Interviewer: The binder covers a largely helical, acidic surface of a hemerythrin domain-containing protein from a Geodermatophilaceae bacterium.

The target is: MASSVVTVIKDQHREVDKLVKQVEEEKGDVAAALQKIHDMLKPHHEAEEDFVYPTIKKVEPETDEEIKDGAAEHDQIMGLLDELLNQEPGGPGFDGTVAAFAAELRHHFEEEEADLLPELQENLSRPELEDMGERFVKATTG

The starting 70-residue minibinder is: DVDDFRDFFDNMRRSLRKFRKEIPGLVKKLIDGGMDPDFIYSIAYRMVVRFFRRQKYRLRRLLRKIRRRR

How does it sit?

Designer: Its second helix lays arginines along the target's carboxylates, while hydrophobic residues around its loop cover a glycine- and alanine-rich patch. All structures and binding outcomes here are computed, not measured.

Interviewer: The first trial makes binder replacements Arg54→Lys, Tyr57→Phe, Arg58→Thr and Arg67→Leu. The arginines pair with target Glu110, Asp115 and Glu62; the tyrosine hydrogen-bonds to Asp115's backbone. True or false: this costs binding.

Designer: True, predicted binding falls sharply against the parent, meaning the best design so far. No reliable complex emerges, so contacts cannot explain why.

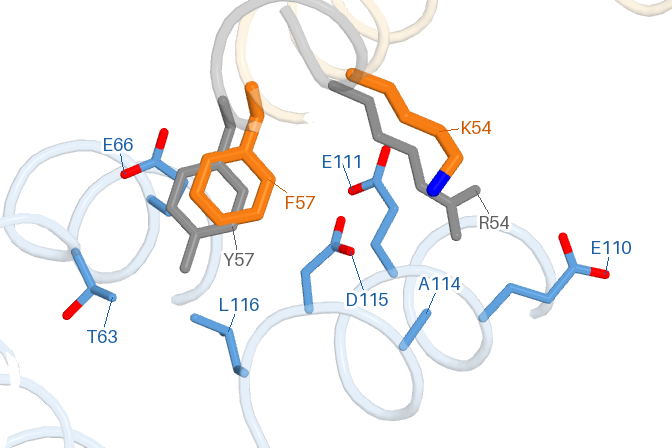
Tyr57→Phe and Arg54→Lys near target Glu110 and Asp115, with old side chains gray, new ones orange and target residues blue. These views use one predicted model apiece and draw its polar contacts as dashes; a bond that most other predictions lack is treated as absent in the text.

Interviewer: Characterise Met47→Pro with Arg53→Ala. The methionine touches target His107; the arginine pairs with Asp69 and Glu73.

Designer: Greatly impaired predicted binding, with no dependable placement. Proline may disrupt the helix, and alanine cannot form salt bridges.

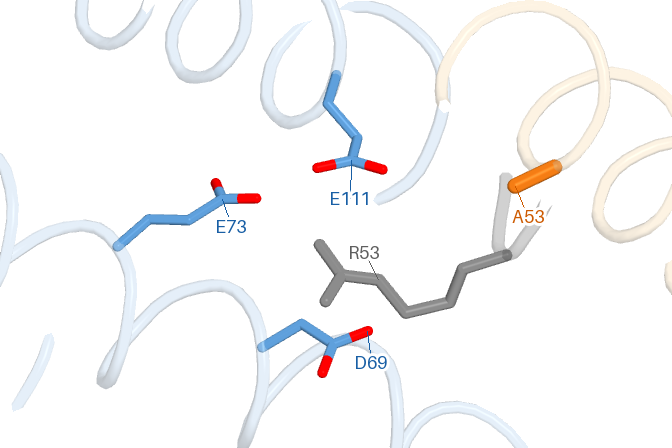
Arg53→Ala near target Asp69 and Glu73.

Interviewer: Is Arg53→Lys with Arg61→Lys worth pursuing? These arginines pair with target Asp69 and Glu73, and Glu119 and Glu122, respectively.

Designer: Yes, it is predicted to bind better and becomes the parent. Lys53 pairs with target Glu65 and Asp69, while Lys61 keeps both partners. Lysine plausibly supplies the charge with a better fit.

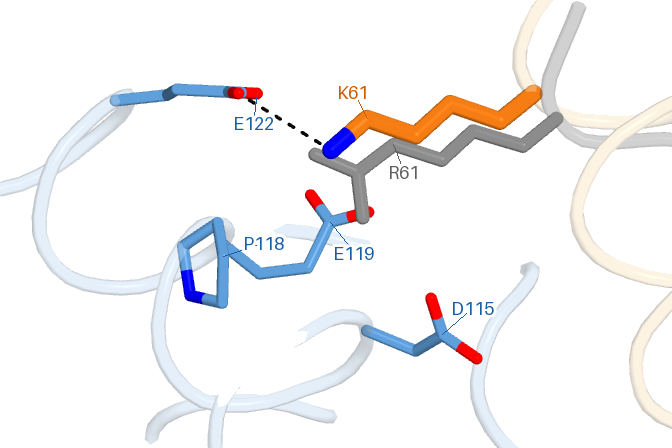
Arg61→Lys near target Glu119 and Glu122.

Interviewer: Estimate the effect of Leu26→Arg with Arg54→Lys. The leucine covers target Ala99 and Ala103; the arginine bridges Glu110 and Asp115.

Designer: It likely impairs binding severely, as no convincing complex is predicted. A charge may suit those nonpolar alanines poorly, though either replacement could be responsible.

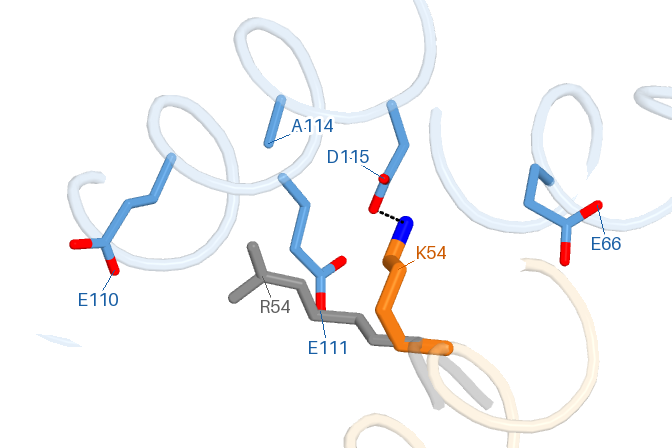
Arg54→Lys near target Glu110 and Asp115.

Interviewer: Next come Arg54→Tyr, at that same bridge, and Arg60→Asn, where arginine bonds to target Glu66 and Glu62's backbone. True or false: binding suffers.

Designer: True, heavily, in the prediction. Tyr54 rests against target Glu111 and Asp115, while Asn60 has no stable partner. Losing salt bridges, including binder Arg58's to target Asp115, probably contributes.

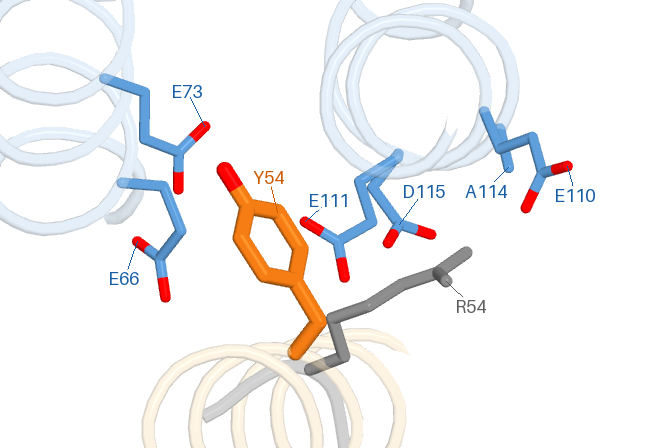
Arg54→Tyr near target Glu111 and Asp115.

Interviewer: Characterise Arg60→Tyr with Arg68→Gln, replacing the partners of target Glu66 and Glu60.

Designer: Much weaker modelled binding. Tyr60 touches target Glu62 and hydrogen-bonds to Glu60, but Gln68 disengages. Neutral contacts apparently cannot repay two lost salt bridges.

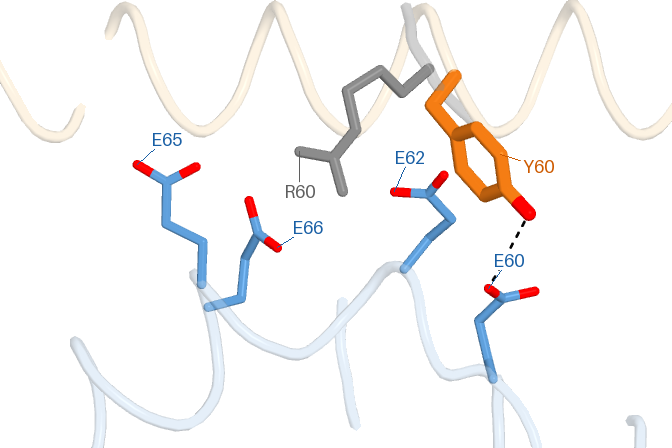
Arg60→Tyr near target Glu60 and Glu62.

Interviewer: Is Glu22→Asp with Arg64→Tyr worth pursuing? The glutamate hydrogen-bonds to target His107; the arginine bridges target Glu60, Glu62 and Glu119.

Designer: No, it is expected to bind worse. Asp22 seems too short to reach, and Tyr64 merely leans on target Glu62, without charge to hold the acidic cluster.

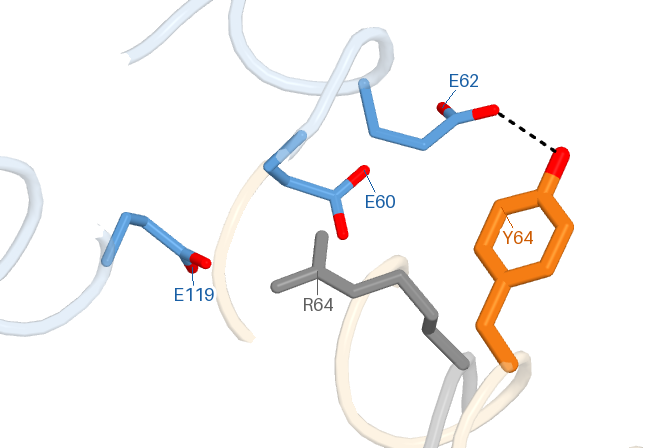
Arg64→Tyr near target Glu60, Glu62 and Glu119.

Interviewer: Estimate Glu22→Thr with Arg64→Lys, starting from those same contacts.

Designer: A large loss is predicted. Thr22 lets go of target His107, and Lys64 pairs only with target Glu60. Arginine's broad, branched tip may be better at engaging several carboxylates.

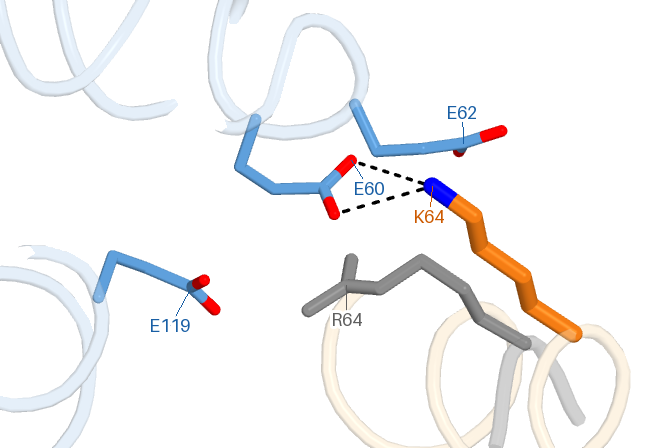
Arg64→Lys near target Glu60, Glu62 and Glu119.

Interviewer: In the first helix, take Pro24→Ala and Gly33→Ser. The proline has no lasting target contact; the glycine grazes target Gly93 and Gly96. True or false: binding drops.

Designer: False; predicted binding improves, and this becomes the parent. Ala24 stays off the target, and Ser33 only brushes it. Direct contacts explain little; replacing proline and glycine may steady the helix.

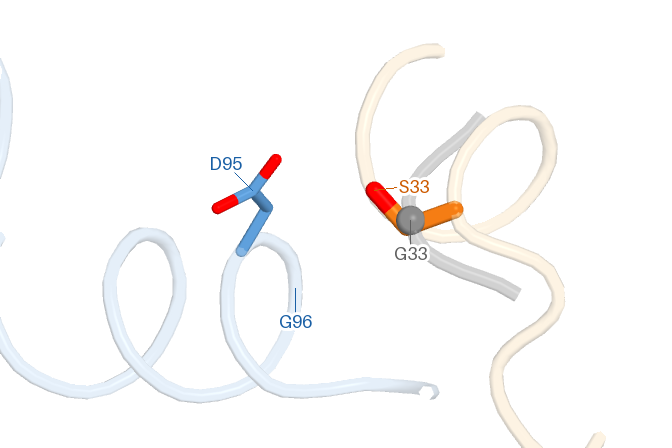
Gly33→Ser near target Asp95 and Gly96.

Interviewer: Characterise Arg54→Gln with Arg60→Lys. These arginines currently pair with target Asp115 and Glu66, respectively.

Designer: Predicted binding is about unchanged, so the parent stays. Gln54 hydrogen-bonds to target Glu110 and Asp115, apparently compensating for the salt bridge, while Lys60 preserves arginine's contacts.

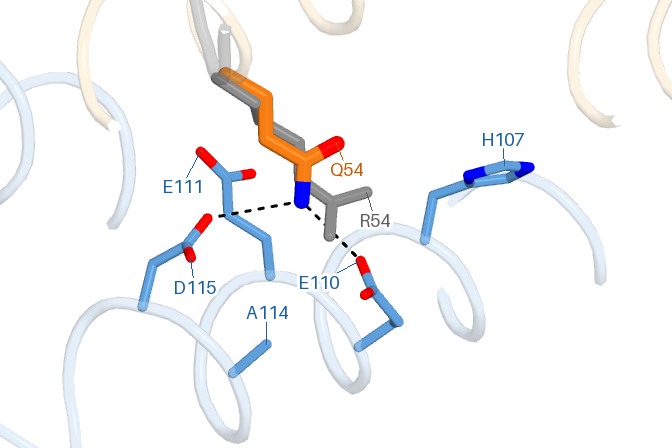
Arg54→Gln near target Glu110 and Asp115.

Interviewer: Is combining Met35→Ile, Tyr57→Leu, Arg60→Gln and Arg64→Lys worthwhile? The methionine covers target Gly93 and Gly96; the others engage acids including Glu62, Glu66, Asp115 and Glu119.

Designer: No, modelled binding is far worse. On the target, Ile35 keeps only Gly96, Leu57 only Glu66 and Lys64 only Glu60, while Gln60 skims Glu62. The lost polar bonds probably add up.

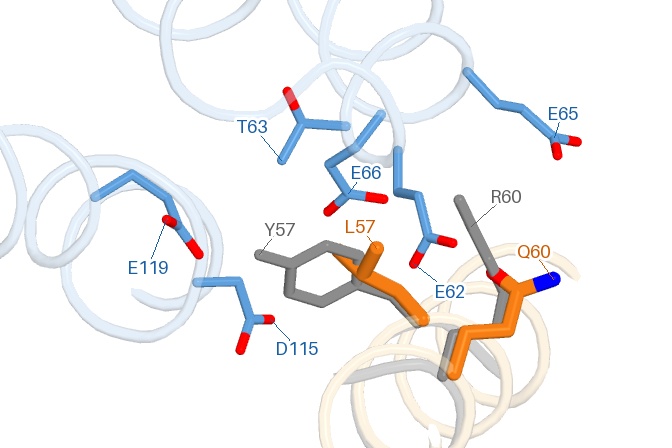
Tyr57→Leu and Arg60→Gln near target Glu62, Glu66 and Asp115.

Interviewer: Estimate Leu30→Tyr with Arg60→Ala. The leucine meets target Gly96; the arginine holds Glu66 and Glu62's backbone.

Designer: Severe impairment is expected. Tyr30 shifts onto target Ala99 and Ala100, and Ala60 loses contact. The missing charge may matter, or the bulky ring may disturb neighbouring packing.

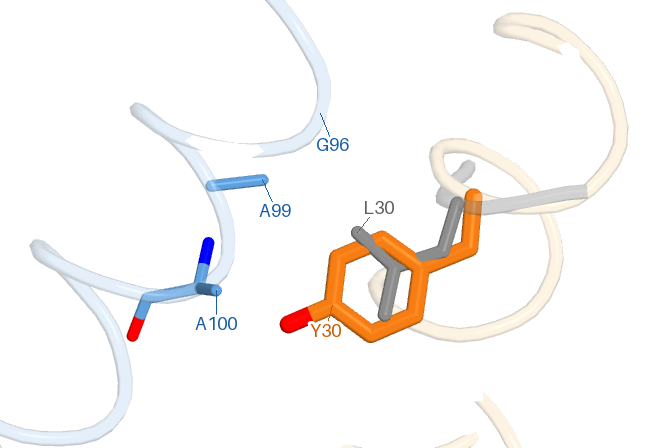
Leu30→Tyr near target Gly96, Ala99 and Ala100.

Interviewer: Now Met35→Asn, Met47→Leu, Arg50→Ser and Arg54→Gln. On the target, the first touches Gly93 and Gly96, the second Ala103 and His107, the third Glu73 and Glu104, and the fourth Glu111 and Asp115. True or false: binding is lost.

Designer: False; it gains predicted binding and becomes the parent. Asn35 hydrogen-bonds to target Thr97 and Gly93's backbone, and Leu47 adds packing against Glu104. Ser50 bonds to target Glu73, His107 and Glu111, and Gln54 to Glu110 and Asp115. Binder Ser33 also gains backbone bonds. Shorter polar side chains may allow a closer fit, but no single replacement can be credited.

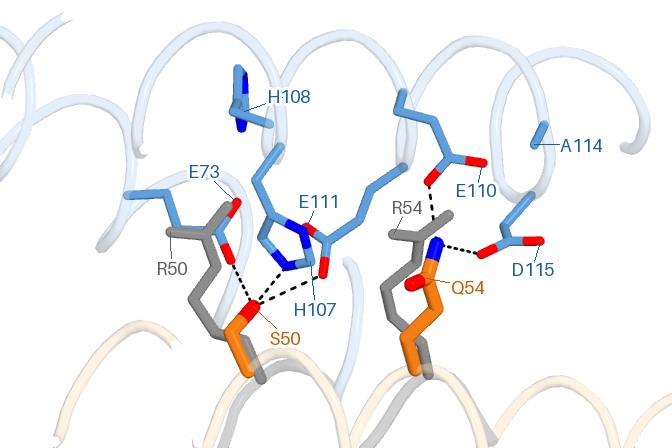
Arg50→Ser and Arg54→Gln near target Glu73, His107, Glu110 and Asp115.

Interviewer: Characterise Ile43→Phe with Arg67→Ser. The isoleucine sits against target Leu80 and Ala100; the arginine pairs with Glu62.

Designer: Impaired, by prediction. Phe43 trades target Leu80 for Ala103 and Glu104, perhaps displacing binder Leu47, while Ser67 gives up the salt bridge.

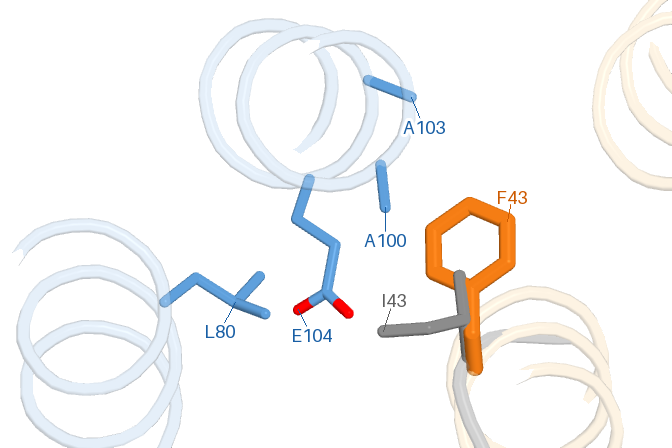
Ile43→Phe near target Leu80, Ala100 and Ala103.

Interviewer: Is Leu30→Phe with Gln54→Glu, Lys56→Ala and Arg58→Tyr worth pursuing? The leucine touches target Gly96, the lysine Glu65, and the other two Glu110 and Asp115.

Designer: No, computed binding is much worse. Phe30 adds target Ala100 and Tyr58 bonds to Asp115, but Glu54 sits beside target Glu111 and Asp115. Repulsion and lost salt bridges are plausible causes.

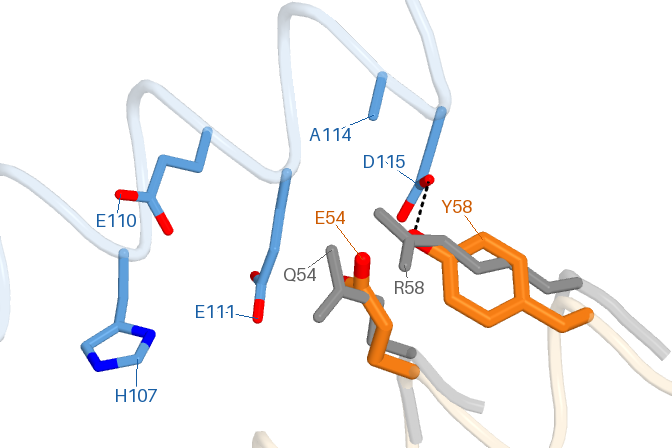
Gln54→Glu and Arg58→Tyr near target Glu110, Glu111 and Asp115.

Interviewer: Estimate Asn35→Thr with Arg58→His. The asparagine bonds to target Gly93 and Thr97; the arginine bridges Glu110 and Asp115.

Designer: A steep decline is predicted. Thr35 scarcely reaches target Gly96, His58 offers only a hydrogen bond to Asp115, and binder Ser33 loses its backbone bonds. Both regions probably loosen.

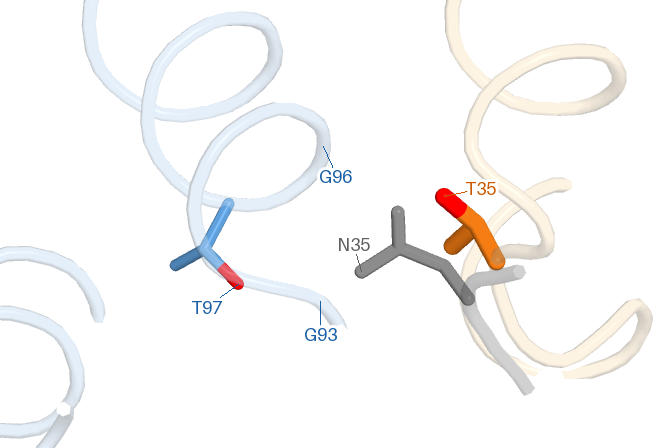
Asn35→Thr near target Gly93, Gly96 and Thr97.

Interviewer: Met12→Ala and Tyr41→Phe replace residues without persistent target contacts. True or false: they cost binding.

Designer: False; predicted binding is roughly retained, and the parent stays. Neither new residue engages the target, which presumably explains it.

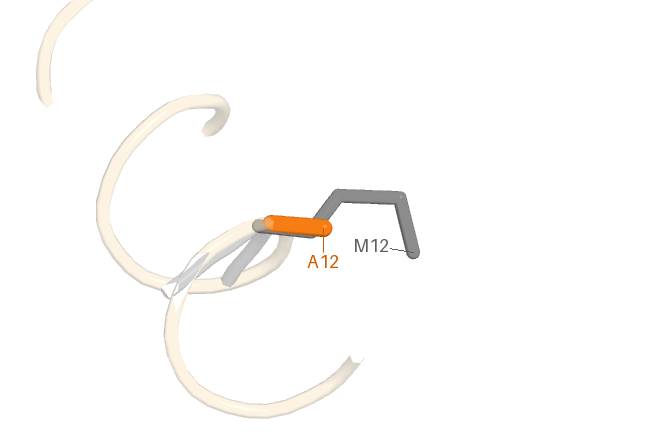
Met12→Ala, with no target residue close enough to draw.

Interviewer: Characterise Leu47→Tyr with Lys56→Glu. The leucine lies against target Ala103, Glu104 and His107; the lysine pairs with Glu65.

Designer: Weaker modelled binding. Tyr47 loses target Glu104, and Glu56 lies near target Glu66. Extra bulk and like charges may both contribute.

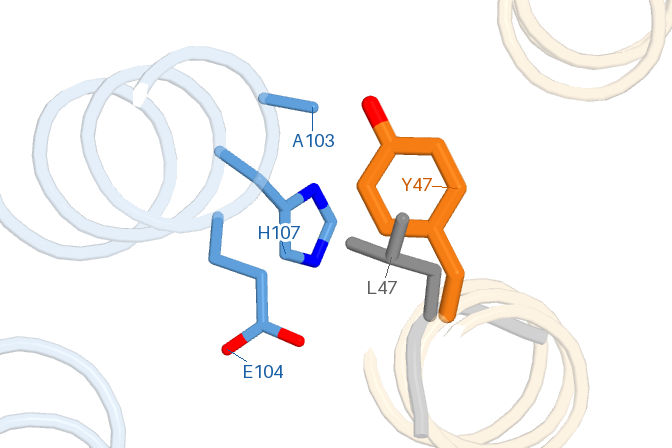
Leu47→Tyr near target Ala103, Glu104 and His107.

Interviewer: Which design is best overall?

Designer: The current parent, predicted to bind far better than the start. It carries Pro24→Ala, Gly33→Ser, Met35→Asn, Met47→Leu, Arg50→Ser, Arg53→Lys, Arg54→Gln and Arg61→Lys.

Its sequence is: DVDDFRDFFDNMRRSLRKFRKEIAGLVKKLIDSGNDPDFIYSIAYRLVVSFFKQQKYRLRKLLRKIRRRR

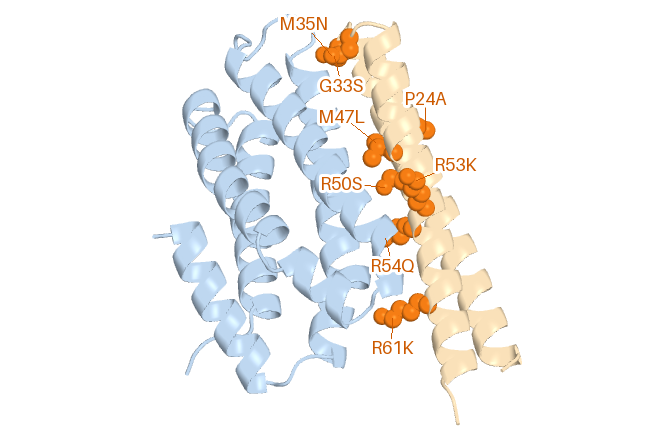
The final complex, with the target pale blue, the binder pale orange and changed side chains as orange spheres.

Interviewer: What does this target want from a binder?

Designer: The predictions favor positive charge along the binder's second helix, facing the target's acids: lysines at 53, 56 and 61, arginines at 46, 58, 64, 67 and 68, and either at 60. Binder Tyr57 adds packing and hydrogen bonds. Charge is not needed everywhere, since neutral Ser50 and Gln54 also bond to carboxylates.

Around the target's glycines and alanines, they favor binder Ser33 and Asn35 for hydrogen bonds to the backbone, with Leu26, Leu30, Phe39, Ile43 and Leu47 for packing.

Because replacements come in groups, individual warnings are inferences. Still, the predictions disfavor designs with acids at binder 54 or 56, aromatic rings at 30, 43 or 47, neutral residues at 58 or 60, a replaced Arg64, or proline within the second helix.